Mutating a minibinder against an ASCH domain-containing protein

The target was an ASCH domain-containing protein from Lactobacillaceae.

Target sequence: MTAIKQGHKQIEYRKRFFKDAFQAFVCTTGKNGGIELFIKCDTAIQADAAKLAQIGMTVQQDDYHELIDYFQPSGGLAIPILRMATIEMIPRTTLQAQFDRFSVPQGYYFLDTREKMPLLSMLSAQEIQAQHTFPWADNYAAIAAIK

Starting minibinder: QLVDEDDENGKLLVFNRKRRQEVKKVLKKYYRDPDKPPVEYDEEEDLYDVELDDGDVLPFTAESLRDLYLVAGFSDETIDANLALARERAYNRR

Folding the sequences together gives this model.
Amino acid sequence: MTAIKQGHKQIEYRKRFFKDAFQAFVCTTGKNGGIELFIKCDTAIQADAAKLAQIGMTVQQDDYHELIDYFQPSGGLAIPILRMATIEMIPRTTLQAQFDRFSVPQGYYFLDTREKMPLLSMLSAQEIQAQHTFPWADNYAAIAAIK
Amino acid sequence: QLVDEDDENGKLLVFNRKRRQEVKKVLKKYYRDPDKPPVEYDEEEDLYDVELDDGDVLPFTAESLRDLYLVAGFSDETIDANLALARERAYNRR
Repeated sequence: MTAIKQGHKQIEYRKRFFKDAFQAFVCTTGKNGGIELFIKCDTAIQADAAKLAQIGMTVQQDDYHELIDYFQPSGGLAIPILRMATIEMIPRTTLQAQFDRFSVPQGYYFLDTREKMPLLSMLSAQEIQAQHTFPWADNYAAIAAIK
Repeated sequence: QLVDEDDENGKLLVFNRKRRQEVKKVLKKYYRDPDKPPVEYDEEEDLYDVELDDGDVLPFTAESLRDLYLVAGFSDETIDANLALARERAYNRR
């Protein structure tokens, strides 16, 4: 969360996830958790651990060995974060008070369902405070140059 | 940090997934098909796999797949039955 807002994190790493491009709101956990971040993501890059570690190091100076340790033996996904926007934090307790069935996802769930439309509408109506578009044209070029 | 414990890998409330409509189409088309059930359960990963008409296989958590069934218009009772059958087929393959 904080690293994305500061522009340091441009990649969401997952061992298992869907590959399709998507949009999402990000919910943080813990006592002071809630929703303050929106992301627009491109199609995931599926690769082995070595390739993902090179991508992370190249794009955002991630620690190569930490990525190797995380993704061995099977590899995983690097999800490009194309764009982010912040909204004023909505605490989890506020969400739970307003939406009887609100839950924090185990990993993720979909908002664009009939039952979740009121939540999606409320989040989408929030005033955007800041926006940032990450340089993925340059990042994709740099990734393509990895030998 | 890729595996930061400080909530850097936050939980995602997803929308506008590009292939979402294709998954709903498969669920509606095949939910009663005994020869091509739309969902296969992966017991080792605790994921449900949906094969699209072009052959791509997309994994889902139980939570994410239920949401797609609900949007496709299925009742909770039908969803429970479909997921239970997928789990039973996986158990019987052991």

Every structure and outcome here was predicted by computer, and none was measured in an experiment.

Round 1 tested F15R with E63I. The prediction was that the pair might leave the binder about as potent as the starting design. Binder Phe15 had packed against target Gln23, Ala24, Phe25, Phe38, Leu111, Asp112 and Leu120. Arg15 lost Ala24 and both aromatic partners, but kept the backbone hydrogen bond to Gln23 and formed a salt bridge with Asp112, which may have compensated. At binder position 63, isoleucine gave up glutamate's contact with target Tyr109. The starting design remained the working design.

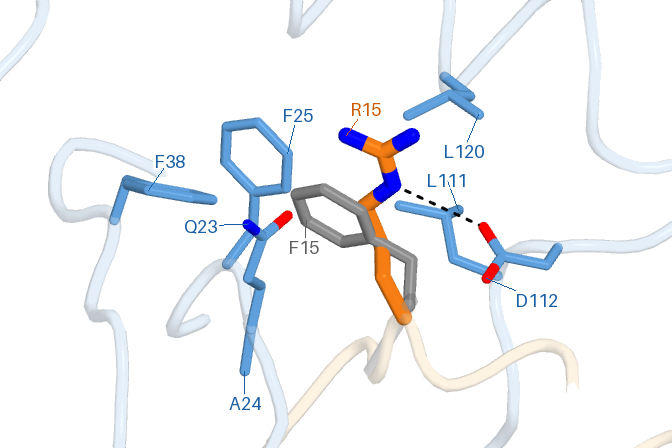
F15R near target Gln23, Phe25, Phe38 and Asp112, with the old side chain gray, the new one orange and target residues blue. The close-ups each come from a single predicted structure, whose polar contacts are dashed; the discussion ignores those that don't recur across predictions.

Round 2 combined V3L and V14I. The change seemed to hurt predicted binding and was not kept. Binder Val3 had rested on target Tyr70. Val14, in the binder's first strand, had sat among target Phe18, Phe22, Tyr108 and Phe110 while its backbone bonded to Tyr109 and Leu111. An extra carbon might have crowded that aromatic pocket, but the variant had no reliable pose, and neither mutation was tested alone.

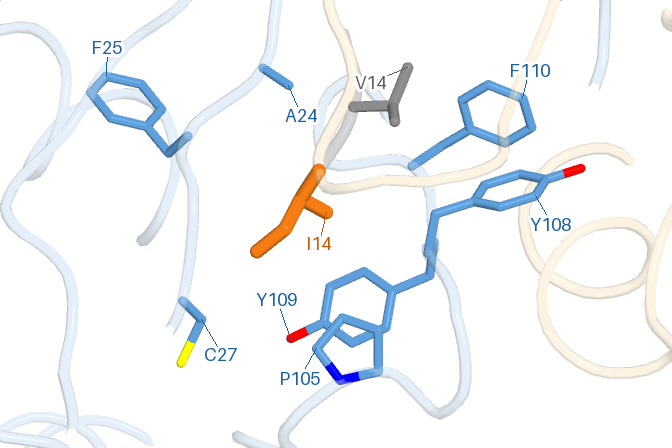
V14I laid onto the earlier design's pose, near target Phe25, Tyr108, Tyr109 and Phe110.

Round 3 introduced L2Q and E63D. With these, predicted binding was comparable, so the working design stayed. Binder Leu2 had packed on target Tyr13 and Leu67, whereas Gln2 only grazed Lys9. Asp63 kept the contact with target Tyr109 and added a hydrogen bond to the backbone of Gln106. Either the loss and gain cancelled, or neither mattered much.

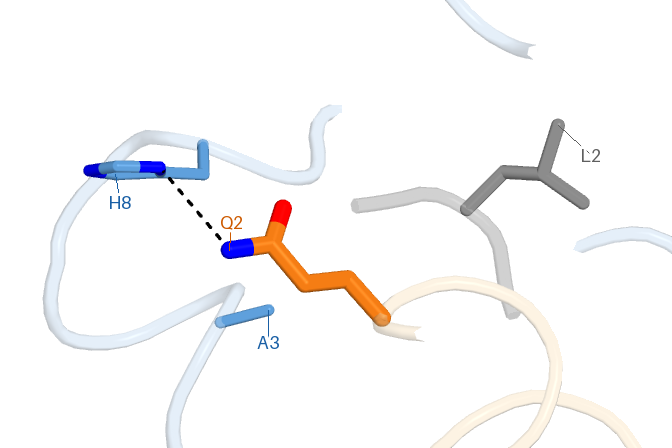
L2Q near target Ala3 and His8, with the old binder laid onto the new pose.

Round 4 tested L12E alone. It appeared to make the binder less potent in the prediction and was dropped. Binder Leu12 had lain against target Phe17, Phe22, Ala24 and Val26, with backbone bonds to Gly107 and Tyr109. The variant could not be placed with confidence. Burying a carboxylate among those nonpolar side chains would probably cost its hydration with little in return.

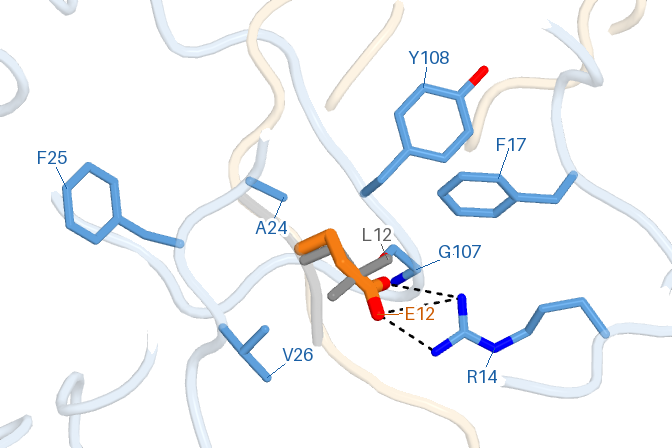
L12E near target Arg14, Phe17, Ala24 and Val26.

Round 5 tested L58T. The change seemed to help predicted binding greatly, and this became the working design. Leu58, in the binder's fourth strand, had only brushed target Asp20, while Thr58 packed on Phe18. Elsewhere, binder Leu12 reached target Tyr108, Leu13 reached Ile35, and Asn16 hydrogen-bonded to Asp20, although Lys11 lost Gln106. Threonine suits strands and may have helped the binder settle against the target, but these modest shifts did not fully explain so large a gain.

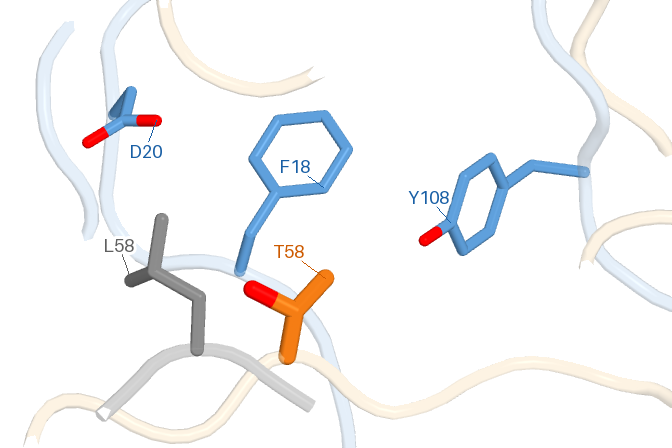
L58T near target Phe18, Asp20 and Tyr108.

Round 6 paired V14S with S64E. With both made, binding was expected to be far poorer, and they were discarded. No dependable pose emerged. Serine at binder position 14 would put a small polar group in the aromatic pocket that valine had filled. Binder Ser64 had sat against target Tyr109, where glutamate would add bulk and charge. Either could have been responsible.

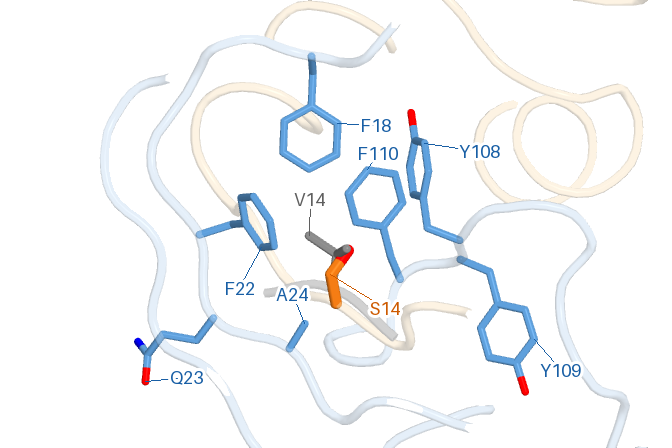
V14S near target Phe18, Phe22, Tyr108 and Phe110.

Round 7 tested E8H and N16V. Predictions suggested a much less potent binder, so neither was retained. Binder Glu8 had scarcely reached target Thr2, but Asn16, just past the first strand, had packed on Phe18 and hydrogen-bonded to Asp20. Valine cannot make that side-chain bond and is less suited to tight turns. That made N16V the likelier cause, though the pairing and the lack of a trustworthy pose left this open.

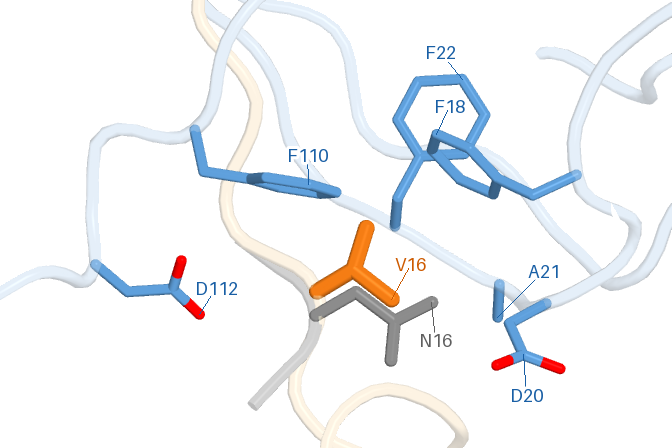
N16V near target Phe18, Asp20 and Ala21.

Round 8 tested F60Y. It seemed to hurt computed binding and was set aside. Phe60, in the binder's fourth strand, had packed on target Tyr108 and Phe110, and Tyr60 kept only Phe110. Binder Leu13 also lost target Ile35 and Asn16 lost its bond to Asp20, while Lys11 regained Gln106. The added hydroxyl may have fitted poorly in this nonpolar spot and nudged the neighboring contacts.

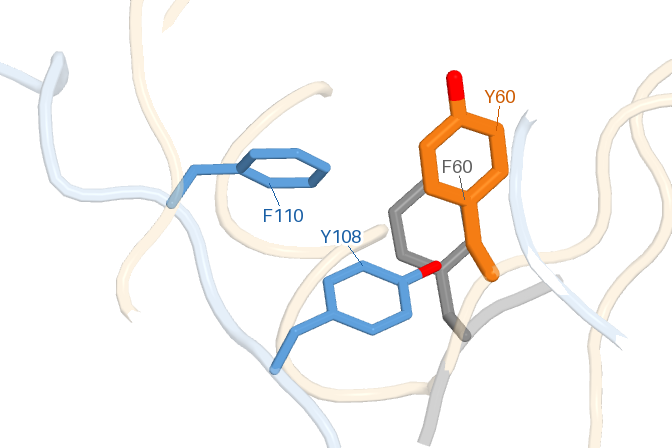
F60Y near target Tyr108 and Phe110.

Round 9 combined N9Y and V14L. With these, predicted binding was far poorer, and the working design was unchanged. Binder Asn9 had hydrogen-bonded to target Lys9 and touched Glu12, and Val14 had occupied the aromatic pocket. The variant's placement was uncertain. Leucine is longer than valine and favors strands less, so hydrophobicity alone might not suffice there, although the bulky Tyr9 could also have contributed.

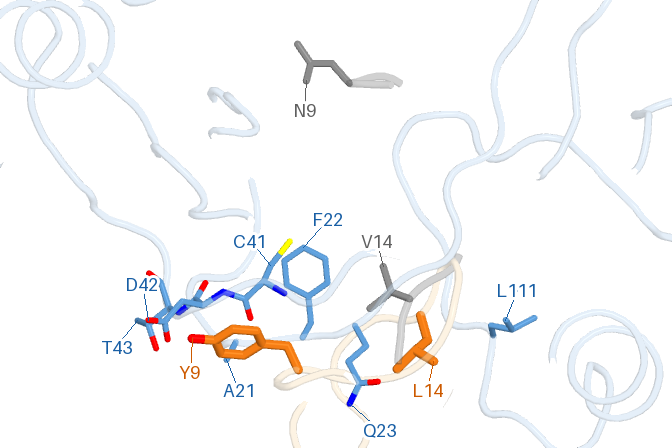
V14L and N9Y laid onto the earlier design's pose, near target Ala21, Phe22, Gln23 and Leu111.

Round 10 introduced L12G and L13D. The pair looked likely to render the binder far less potent in the prediction and was dropped. The two binder leucines had faced opposite sides of the strand, Leu12 toward target Phe17, Phe22 and Val26, and Leu13 toward Phe25, Ile35, Pro105, Tyr109 and Leu111. No convincing pose remained. Glycine would presumably empty one hydrophobic patch and loosen the strand, while aspartate would bring charge into the other.

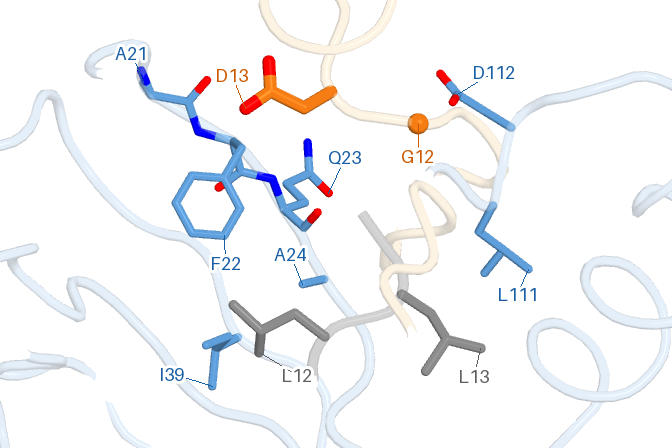
L12G and L13D laid onto the earlier design's pose, near target Phe22, Ala24, Ile39 and Leu111.

Round 11 tested L13K alone. The change seemed to hurt predicted binding severely and was not kept. Binder Lys13 lost leucine's hydrophobic packing and its backbone bond to target Phe25, making only glancing contact with Gln23 and Phe25. The binder shifted, pulling its Leu12 off target Phe17 and Phe22. New hydrogen bonds from binder Thr61 and Ser64 to target Tyr108 did not make up for it. The patch around position 13 apparently could not accommodate a charge.

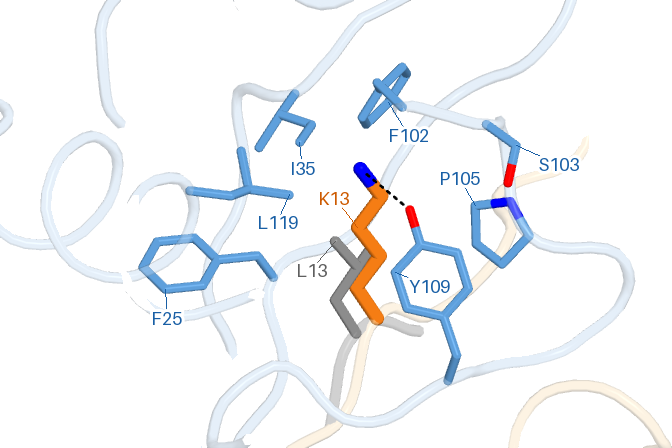
L13K near target Phe25, Ile35, Pro105 and Tyr109.

Round 12 tested N9D. With it, binding was expected to be comparable, and the working design stayed. Asp9, in the loop before the binder's first strand, gave up asparagine's contacts with target Lys9 and Glu12 and lay loosely near Cys27, Thr28 and Thr29. The old hydrogen bond therefore seemed to contribute little.

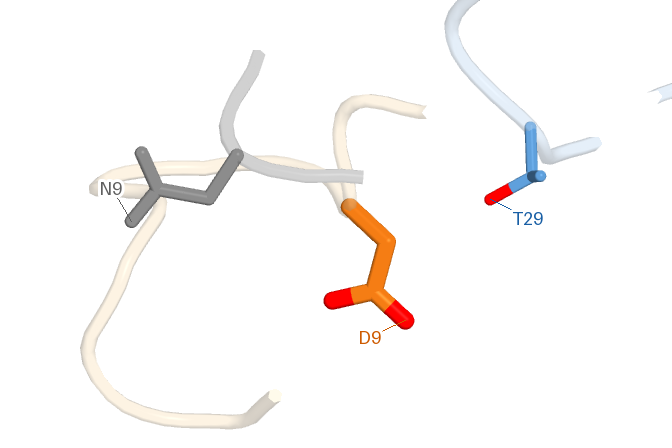
N9D near target Thr29, with the old binder laid onto the new pose.

Round 13 paired L13R with N16I. The predicted result was a far less potent binder, and both were discarded. The complex could not be modelled reliably. Binder Arg13 would again bring charge to the patch around target Phe25 and Leu111, and Ile16 could not reproduce asparagine's bond to Asp20. Given round 11, the arginine might have been enough by itself.

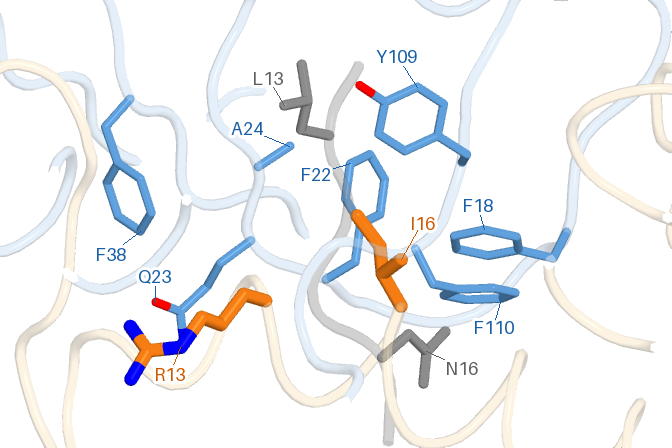
L13R and N16I laid onto the earlier design's pose, near target Phe18, Phe22, Phe38 and Tyr109.

Round 14 combined D4R and L68M. The change seemed to help predicted binding, and both joined L58T in the working design. Neither aspartate nor arginine at binder position 4 held a steady contact with the target. Met68, in the binder's second helix, packed on target Phe110 as leucine had, and binder Phe15 regained Ala24. Flexible methionine may have fitted the ring better, but the contacts did not reveal which mutation mattered or why.

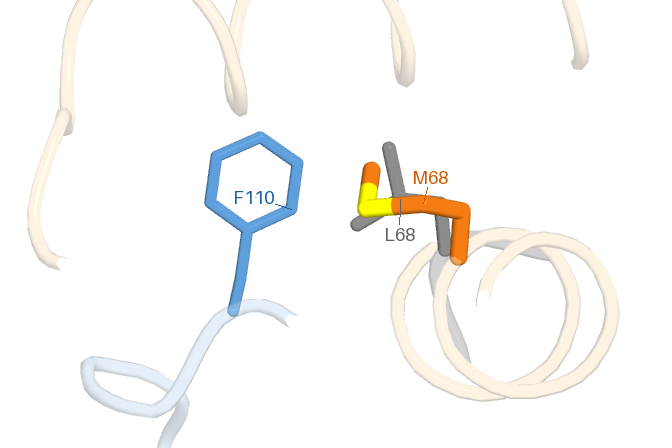
L68M beside target Phe110.

Round 15 tested R19F and P59M. With these, predicted binding was far poorer, and neither was kept. Phe19, in the binder's first helix, still packed on target Phe18 and Phe110, but lost arginine's salt bridge with Asp20. Binder Met59 kept proline's contacts with target Arg16, Phe17 and Tyr108. Binder Leu13 also slipped off target Phe25 and Ile35. The missing charge pair was a plausible cause, as was the loss of proline's rigidity.

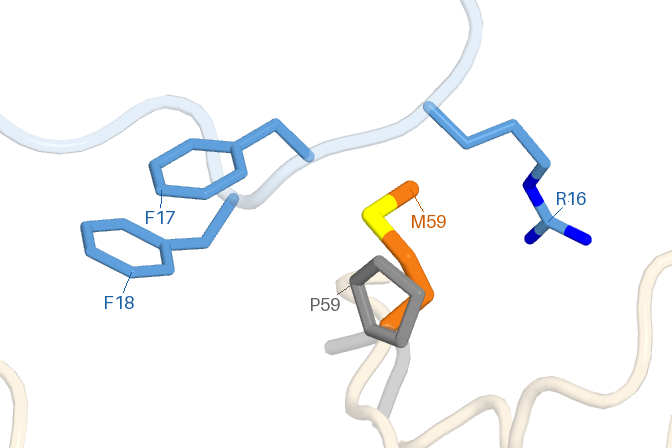
P59M near target Arg16, Phe17 and Phe18.

Round 16 tested E8K. It appeared to leave predicted potency about equal, so the working design stood. Neither glutamate nor lysine in this binder loop engaged the target consistently. Tolerance of a charge reversal here added to the suspicion that N16V had driven the loss in round 7.

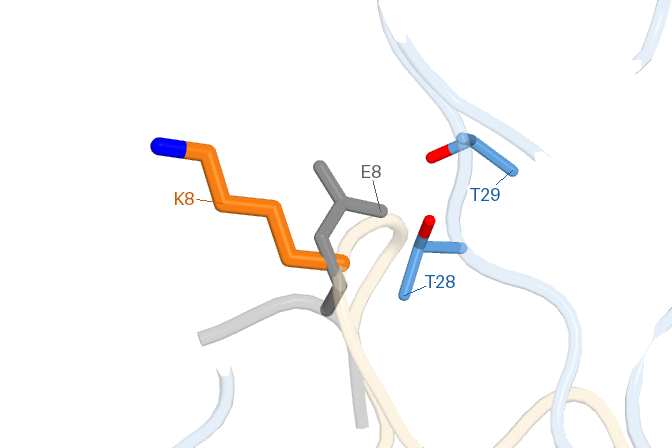
E8K near target Thr28 and Thr29.

Round 17 introduced L12Y and F60M. The change seemed to help computed binding, and both entered the working design. Binder Tyr12 kept the backbone bonds and the packing on target Phe22, Ala24 and Val26. It traded Arg14, Phe17 and Tyr108 for Ile39 and a hydrogen bond to Glu12. Binder Met60 touched only target Phe110, as Tyr60 had, so losing Tyr108 could not alone explain round 8. Binder Thr58 also lost target Phe18, suggesting that this contact was dispensable.

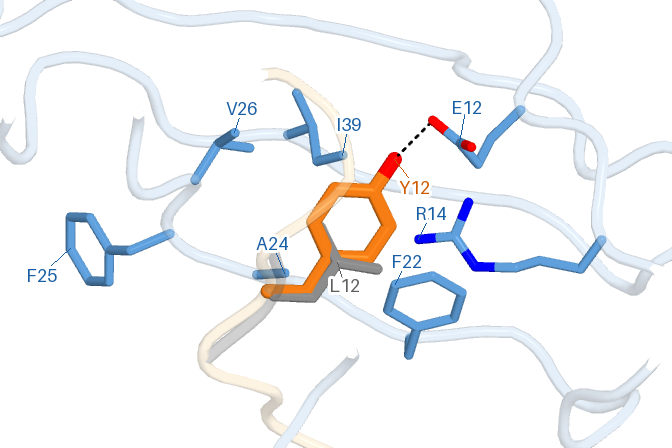
L12Y near target Glu12, Phe22, Val26 and Ile39.

Round 18 tested the reversal Y12L. With it, predicted binding was comparable, and Tyr12 was retained. Binder Leu12 lost target Glu12, Val26 and Ile39 but recovered Phe17 and Tyr108. Since either residue served, the gain in round 17 probably owed more to F60M. Methionine may have adapted to Phe110 better than a rigid ring, though the contacts did not show this.

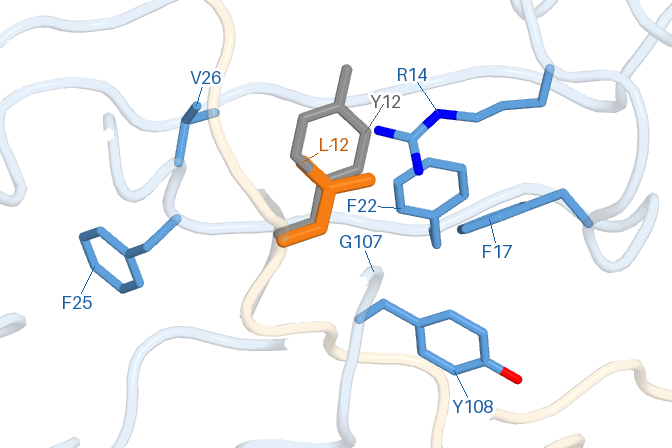
Y12L near target Phe17, Phe22, Val26 and Tyr108.

The best design overall came from round 17. It carried D4R, L12Y, L58T, F60M and L68M, had a confidently modelled interface, and was predicted to bind far better than the starting design.

Final sequence: QLVREDDENGKYLVFNRKRRQEVKKVLKKYYRDPDKPPVEYDEEEDLYDVELDDGDVTPMTAESLRDMYLVAGFSDETIDANLALARERAYNRR

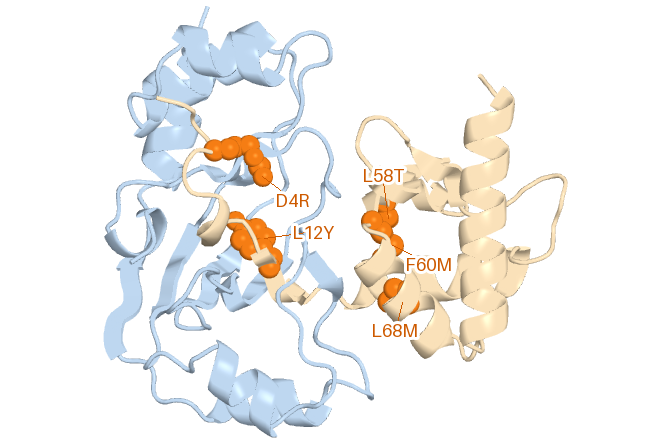
The whole final complex, with the target pale blue, the binder pale orange and side chains that differ from the start as orange spheres.

The predictions favored a binder whose strand at positions 11 to 15 pairs with the target backbone on both sides, along Gln23 to Cys27 and Gly107 to Leu111. They favored leucine or tyrosine at binder position 12, against target Phe22 and Val26, and leucine at 13, against Phe25, Ile35 and Leu111. Charge at either position was best avoided. Valine at 14 looked worth keeping in the aromatic pocket, since every variant that replaced it fared worse, though each carried a second mutation. The same caution applied to binder Asn16 and Arg19, the polar partners of target Asp20, and to Pro59.

Beyond that strand, the predictions favored threonine at binder position 58, which gave the largest gain, and nonpolar side chains at 60 and 68 against target Phe110. Methionine at both featured in improved designs, whereas tyrosine at 60 was disfavored. Binder positions 2, 8, 9, 15 and 63 each accepted some substitution with little predicted effect.